A lysine, flanked by a histidine on one side and two arginines on the other, marked a strongly basic loop on the target, a PemK/MazF family toxin from a type II toxin-antitoxin system of Planctomycetota. The binder was a nanobody. All structures and changes in binding described here came from computational prediction, not from measurement.

Target sequence: MPSTTTCKTGDVVLVRFPFTDLTTHKRRPVLVVSPNEFSARHGDIVIVPLTSRAQGREFQLDKWREAGLINPTWLKALIATVAESLVEKRLGSLHPKDEGKVASVLGTLIEAKFIG

Starting nanobody, numbered sequentially along the chain: EVQLQASGGGLVQAGGSLRLSCAASGRTISEDSNAWFRQAPGKEREFVTAISPGDRGTSYTDSVKGRFTISRDNAKNTVYLEMNSLKPEDTAVYYCATGDDGWWSDTVEEDDFDYWGQGTQVTVSS

Co-folded model of the target and the binder:
Amino acid sequence: MPSTTTCKTGDVVLVRFPFTDLTTHKRRPVLVVSPNEFSARHGDIVIVPLTSRAQGREFQLDKWREAGLINPTWLKALIATVAESLVEKRLGSLHPKDEGKVASVLGTLIEAKFIG
Amino acid sequence: EVQLQASGGGLVQAGGSLRLSCAASGRTISEDSNAWFRQAPGKEREFVTAISPGDRGTSYTDSVKGRFTISRDNAKNTVYLEMNSLKPEDTAVYYCATGDDGWWSDTVEEDDFDYWGQGTQVTVSS
Repeated sequence: MPSTTTCKTGDVVLVRFPFTDLTTHKRRPVLVVSPNEFSARHGDIVIVPLTSRAQGREFQLDKWREAGLINPTWLKALIATVAESLVEKRLGSLHPKDEGKVASVLGTLIEAKFIG
Repeated sequence: EVQLQASGGGLVQAGGSLRLSCAASGRTISEDSNAWFRQAPGKEREFVTAISPGDRGTSYTDSVKGRFTISRDNAKNTVYLEMNSLKPEDTAVYYCATGDDGWWSDTVEEDDFDYWGQGTQVTVSS
């Protein structure tokens, strides 16, 4: 079997993780937001899930196609840590023009005083 | 309870046309992905076509491109498959399916869908 590919910050990858329905085996896209050294030390990645279900405009990736996604895509206002071994496929990387939207979403999830 | 009711199948001569319908209840499908799969006798179920959430894209297996068209009527909560220029090899039970998100690979898989209809038989005679 091929070895598992190491994920990098900003990667867009498919995982099989039941974010809302514990009975599903669906492949879902996620954005890796953890630093490279985090995954190297822990074997885990911190992710923000992605969806093709329309959300608010402030969650919509402008350059989803350039990121390797095949649907218009929105960020979900959710953060999770998952095992890197759950990554099935790397689709691409977040386009730099969408970094501000990701930062804004993360800023709504994590209180500023807990960020060094 | 989510139900998908596929209908519109039947016997048709080669070269003919049919329109299949898949009426959904218990769930609004406008932001779902929807698909048609088919299973011919003695074969595994195979992908035919899919439409992405919000009608933003479609995918077709090569053997039906130009002949089949998937569409969605959100007011009726119904997905359609328009089949033209039918061939004997199109003979199969046609299943509709819906999923809560789009597909994310260039290969659409059964695992991408959460709910399935019971199927409707299409028989194309030569």

In the starting model, the nanobody's acidic CDR3 met the target's Lys26, Arg27 and Arg28, while CDR1 approached its Arg53. The binder's Trp104 lay against a patch including Leu14, Pro29 and Leu69. Each mutant was compared with the parent, meaning the best design up to that point.

## Mutant 1: position 100

D100G sharply reduced predicted binding. In the parent, Asp100 of CDR3 formed salt bridges with the target's Lys26 and Arg28 and a backbone hydrogen bond to its Arg53. With glycine, the complex could not be modelled reliably. Losing the carboxylate and loosening the loop may both have contributed.

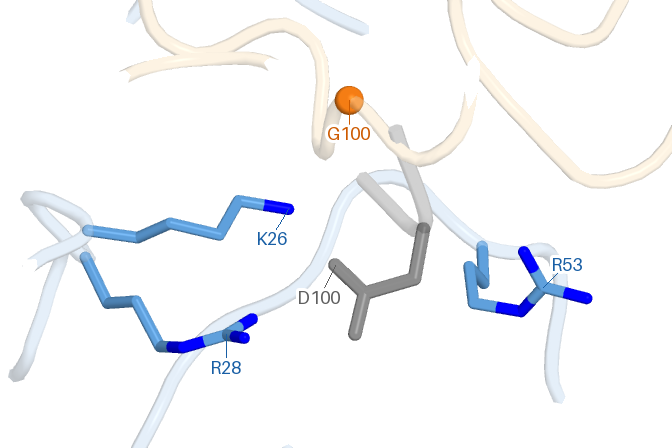
D100G laid onto the parent's pose near Lys26, Arg28 and Arg53, with the old side chain gray, the new orange and target residues blue. Here and below, any dashes link polar atoms that lie close in one sampled model; the text counts only contacts that most of the models share.

## Mutant 2: positions 103, 107 and 111

W103F/T107N/D111S outperformed the parent in silico. Within CDR3, Phe103 kept the backbone hydrogen bond to the target's Asn71 and added packing against Ile70. Asn107 made a backbone hydrogen bond to the target's Arg27, which threonine had only grazed, and Ser111 hydrogen-bonded to Arg16, where aspartate had made little contact. Any of these could have helped, and all three passed into the new parent.

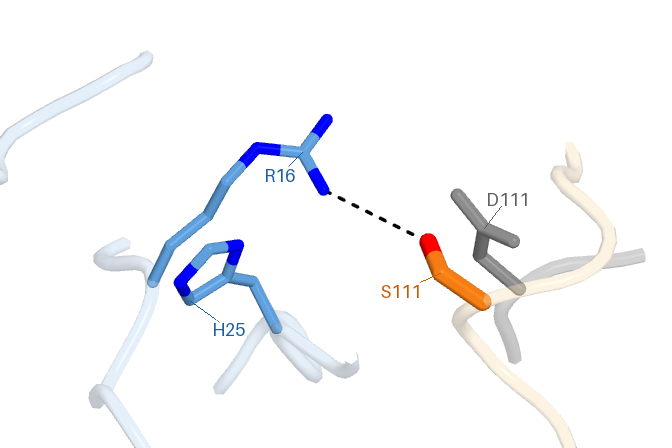
D111S beside the target's Arg16 and His25.

## Mutant 3: position 114

With D114F, predicted affinity decreased steeply. Asp114 of CDR3 had packed against the target's Lys26 and paired with its charge, whereas the mutant had no dependable pose. A phenyl ring cannot form that salt bridge, which probably helped hold the loop in place.

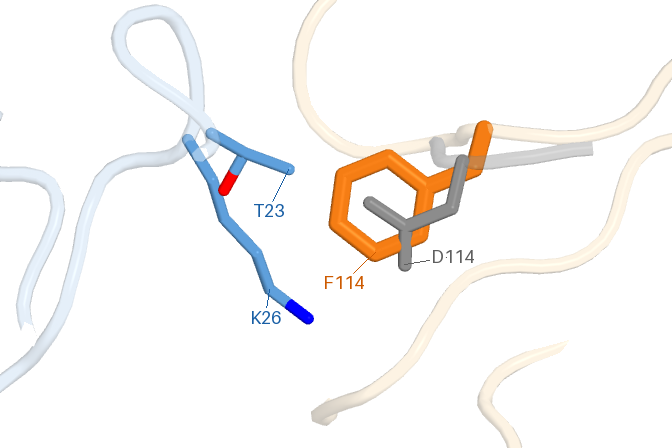
D114F near the target's Thr23 and Lys26.

## Mutant 4: positions 100, 103 and 109

D100L/F103K/E109I underperformed badly in silico, and its placement was uncertain. It removed the carboxylates of Asp100 and of Glu109, which had formed salt bridges with the target's Arg16 and Arg27. It also put a positive charge where Phe103 had met the target's Ile70. Each change looked unsuited to this surface, but their effects could not be separated.

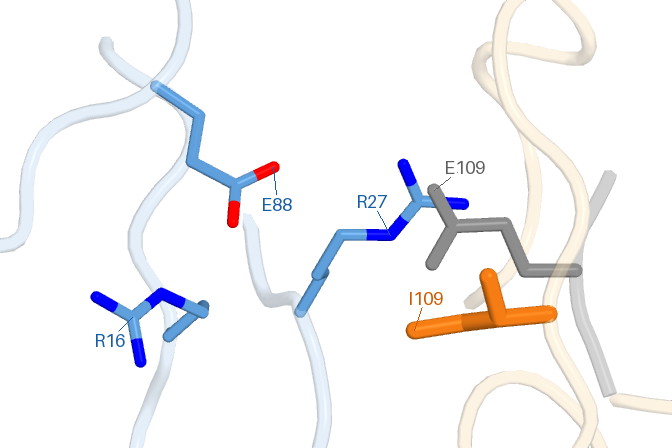
E109I among the target's Arg16, Arg27 and Glu88.

## Mutant 5: positions 27, 104 and 109

Predicted binding was greatly reduced by R27K/W104F/E109D. The binder's Lys27, in CDR1, left a positive charge near the target's Arg53, as before. Trp104 had spanned the target's Leu14, Pro29, Thr51, Ser52, Leu69, Asn71 and Thr73. Of these, phenylalanine kept only Leu14 and Pro29, though it gained packing on Arg27 and a backbone hydrogen bond with Ile70.

Asp109 scarcely reached the arginines that glutamate had engaged, and the binder's Gly102 lost its hydrogen bond to the target's Ser52. Some new CDR2 packing appeared, but it apparently could not compensate for the shorter CDR3 side chains.

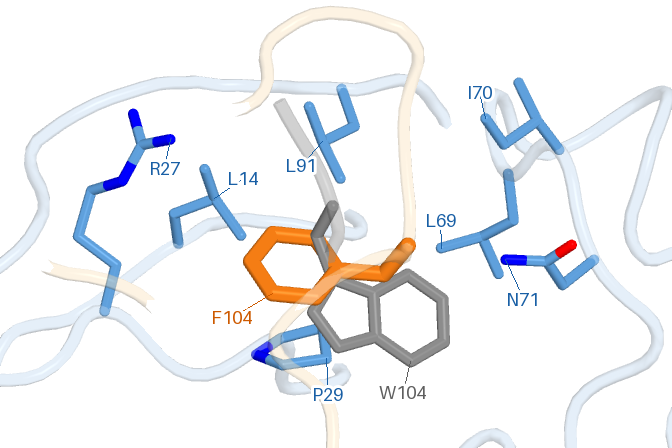
W104F surrounded by the target's Leu14, Arg27, Pro29, Leu69, Ile70, Asn71 and Leu91.

## Mutant 6: positions 100, 111 and 114

D100N/S111G/D114N brought a large decrease in predicted affinity. Asn100 retained just a hydrogen bond to the target's Lys26, Asn114 only brushed that lysine, and Gly111 lost the hydrogen bond to Arg16. Asparagine is close to aspartate in shape, so the result suggested that charge mattered around Lys26, although the glycine may have shared the blame.

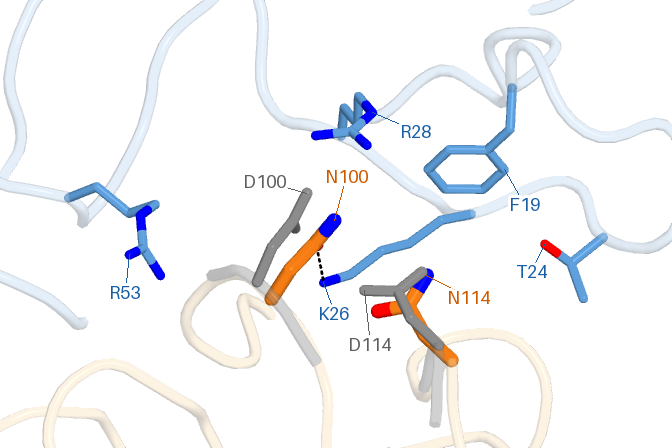
D100N and D114N near the target's Thr24, Lys26, Arg28 and Arg53.

## Mutant 7: positions 100, 101 and 112

In silico, D100W/D101H/D112Y underperformed by a wide margin, and no trustworthy binding mode emerged. Besides Asp100, it replaced Asp101, which had hydrogen-bonded to the target's Thr51 and Ser52, and Asp112, which had paired with the target's Arg27. The bulky rings plausibly crowded CDR3 while stripping it of negative charge.

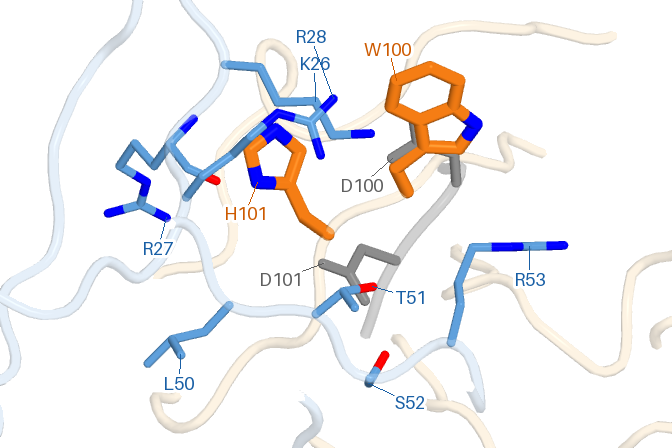
D101H and D100W laid onto the parent's pose, near the target's Lys26, Arg28, Thr51, Ser52 and Arg53.

## Mutant 8: position 32

D32E reduced predicted binding. Aspartate and glutamate at this CDR1 position both formed a salt bridge with the target's Arg53, so the contacts did not explain the loss.

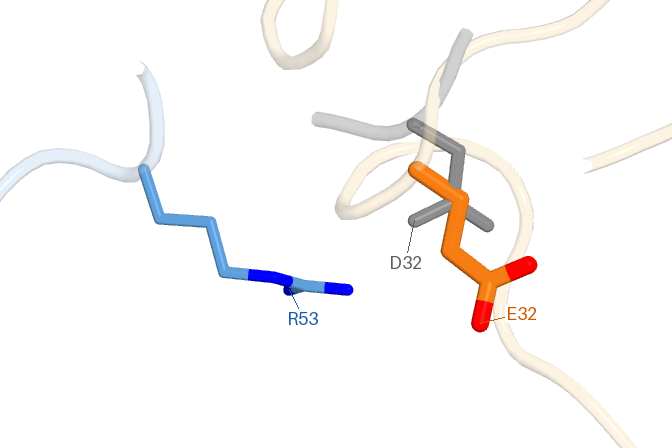
D32E facing the target's Arg53.

## Mutant 9: positions 52, 102 and 103

Predicted affinity decreased markedly for S52G/G102R/F103W. In CDR2, the binder's Ser52 had lightly touched the target's Asn71, and glycine made no lasting contact. Arg102 packed against and hydrogen-bonded to Asn71, but gave up glycine's backbone bond to the target's Ser52. Trp103 only skimmed Ile70 and Asn71. A large residue at 102 may have displaced this stretch of CDR3, though that mutation was not tested alone.

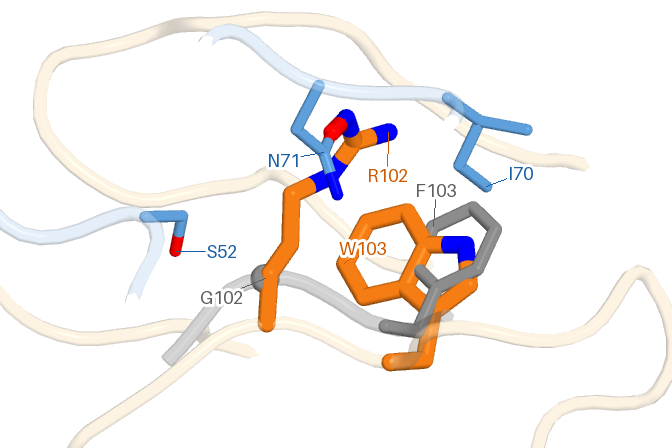
G102R and F103W beside the target's Ser52, Ile70 and Asn71.

## Mutant 10: positions 31, 56 and 100

E31R/R56N/D100R underperformed the parent in silico. Arg31 and Arg100 kept their backbone hydrogen bonds to the target's Arg53, but Glu31's salt bridge to Arg53 and Asp100's to Lys26 and Arg28 were gone. In CDR2, Asn56 rested on the target's Pro72 as arginine had.

Reversing charges against a basic surface was the likely cost. Yet the drop was smaller than in the other mutants at position 100, so charge was probably not the whole explanation there.

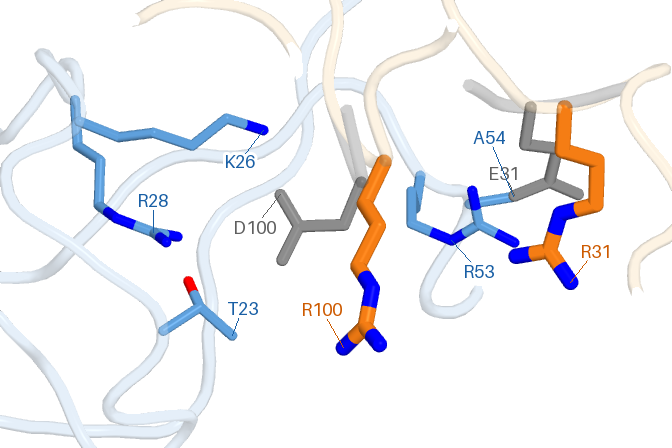
D100R and E31R near the target's Lys26, Arg28 and Arg53.

## Mutant 11: position 112

D112P lowered predicted affinity. It traded a salt bridge with the target's Arg27 for a backbone hydrogen bond to Lys26. Elsewhere in CDR3, Trp104 lost contact with the target's Asn71 and Thr73, and Asn107 lost its bond to Arg27, despite some added CDR2 packing. Proline restricts the backbone, so it may have reshaped the loop as well as removing a charge.

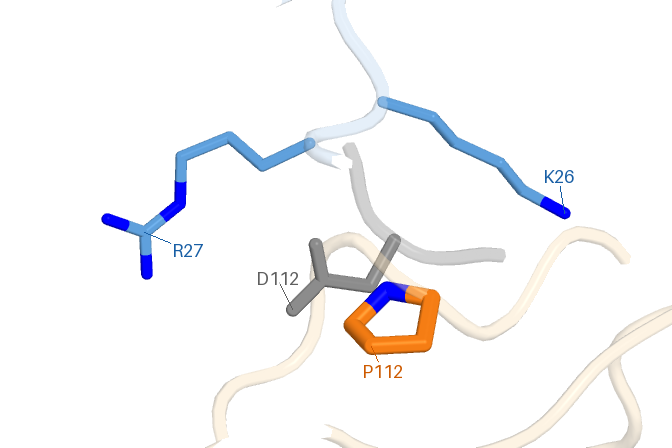
D112P beside the target's Lys26 and Arg27.

## Mutant 12: positions 101, 105 and 114

Predicted binding was improved by D101E/S105D/D114E. Glu101 preserved the hydrogen bonds to the target's Thr51 and Ser52, and Glu114 preserved the salt bridge and packing with Lys26. The clearest difference was at 105, where serine had made only glancing contacts and aspartate formed salt bridges with the target's Arg27 and Lys89. This made Asp105 a plausible source of the gain, without proving it. The triple mutant became the parent.

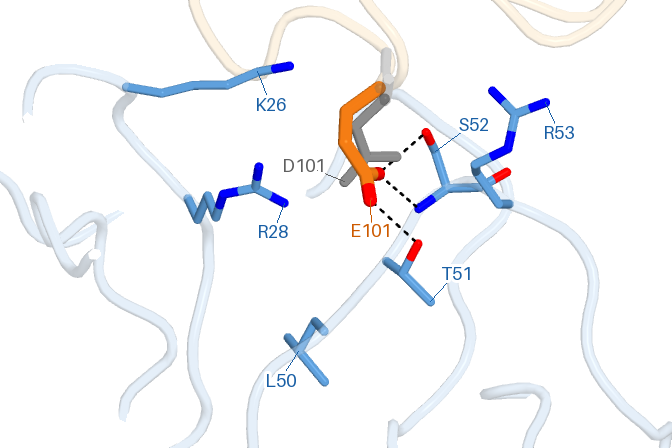
D101E near the target's Lys26, Arg28, Thr51, Ser52 and Arg53.

## Mutant 13: positions 99, 103 and 114

G99S/F103W/E114D strongly reduced predicted binding. Ser99 added a hydrogen bond to the target's Lys26, while Trp103 and Asp114 made the same contacts as the residues they replaced. The binder's Glu31 lost its salt bridge to the target's Arg53, and Asp105 its packing on Lys89. These modest shifts did not readily account for so large a drop.

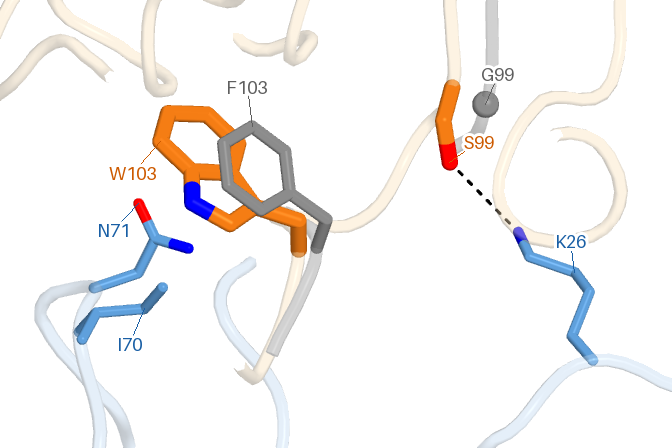
F103W and G99S near the target's Lys26, Ile70 and Asn71.

## Mutant 14: position 57

G57Y increased predicted affinity. Glycine at this CDR2 position had no persistent contact, whereas tyrosine packed against the target's Ile70, the residue also met by the binder's Phe103. Asp105 lost its packing on the target's Lys89 but kept the salt bridge. Covering more of the hydrophobic isoleucine probably explained the gain from this single mutation, which was carried forward.

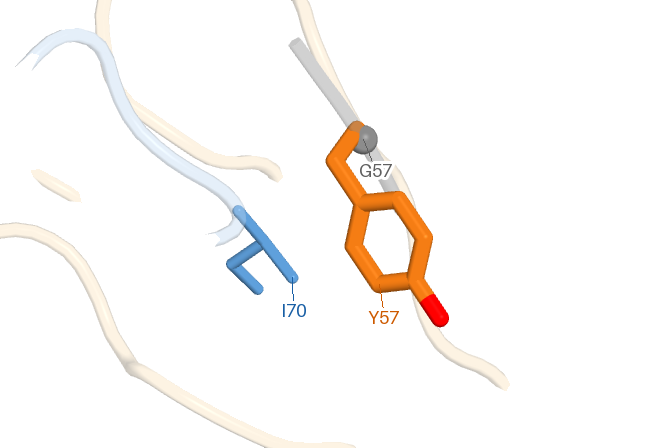
G57Y beside the target's Ile70.

## Mutant 15: position 105

D105N underperformed in silico. The salt bridges with the target's Arg27 and Lys89 gave way to slight contacts, much like those of the original serine. The binder's Ser111, Asp112 and Glu114 regained contacts seen in earlier models, but these did not make up the difference. Since size hardly changed, negative charge appeared to be what position 105 contributed.

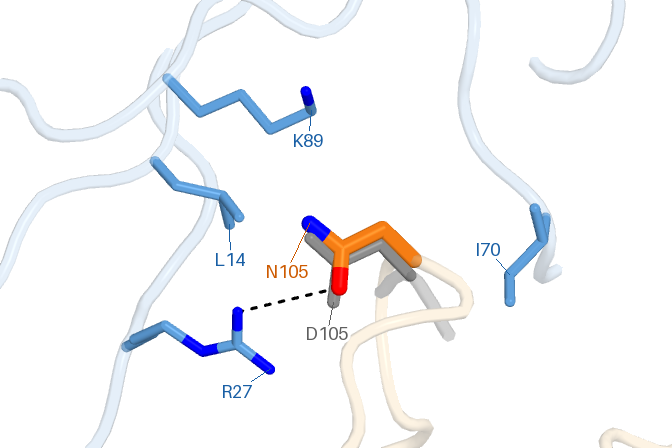
D105N among the target's Leu14, Arg27, Ile70 and Lys89.

## Mutant 16: positions 32, 55 and 114

Predicted binding was essentially unchanged with D32N/D55T/E114D. In CDR2, Thr55 packed against the target's Trp64 and Pro72 and hydrogen-bonded to the backbone of Ile70, where aspartate had made no stable contact. Asp114 maintained the salt bridge to the target's Lys26, but Asn32 lost the one to Arg53.

Contacts from the binder's Glu31 to Arg53, Arg56 to Pro72 and Asp100 to Lys26 also disappeared. Gains and losses may have cancelled, and the parent was retained.

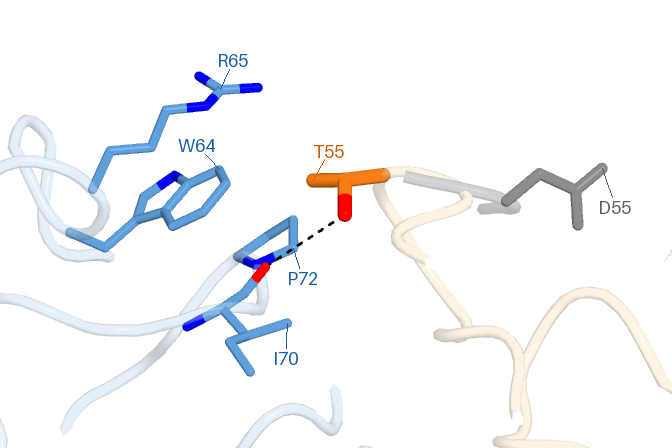
D55T near the target's Trp64, Arg65, Ile70 and Pro72, with the old binder laid onto the new pose.

## The resulting design

The best design was mutant 14, carrying G57Y/D101E/W103F/S105D/T107N/D111S/D114E. It far outperformed the starting nanobody in silico, and its interface was modelled with confidence.

Final sequence: EVQLQASGGGLVQAGGSLRLSCAASGRTISEDSNAWFRQAPGKEREFVTAISPGDRYTSYTDSVKGRFTISRDNAKNTVYLEMNSLKPEDTAVYYCATGDEGFWDDNVEESDFEYWGQGTQVTVSS

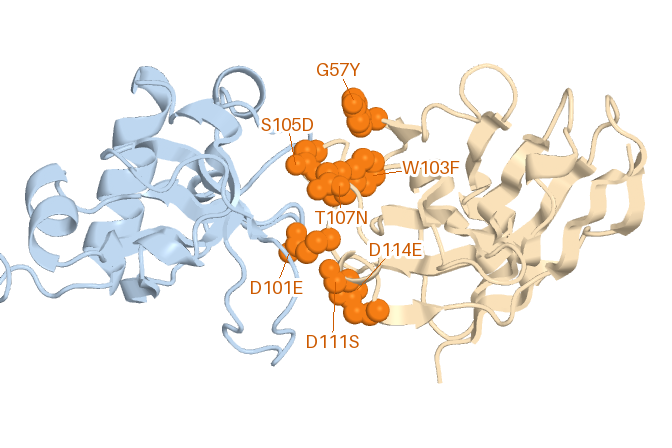
The whole final complex, with the target pale blue, the binder pale orange and side chains that differ from the start as orange spheres.

## What the target wanted

The predictions favored carboxylates facing the target's basic residues: Asp100 and an aspartate or glutamate at 114 for Lys26, Asp105 for Arg27 and Lys89, and Glu109 for Arg16 and Arg27. At the target's Arg53, aspartate was preferred to glutamate in position 32. Asp112 also fared better than proline, although its salt bridge was absent from the final model.

Beside these charges, the predictions favored aromatic packing, with Trp104 on the target's Leu14, Pro29 and Leu69, and Tyr57 and Phe103 on its Ile70. An acidic residue at 101, followed by Gly102, supplied hydrogen bonds to the target's Thr51 and Ser52. Of the retained mutations, only G57Y improved predicted binding when introduced alone.

The changes to avoid were neutralizing or reversing the CDR3 carboxylates and placing proline at 112. On weaker evidence from combined mutations, the predictions also disfavored shortening Trp104 or Glu109, replacing Gly99 or Gly102, and restoring tryptophan at 103.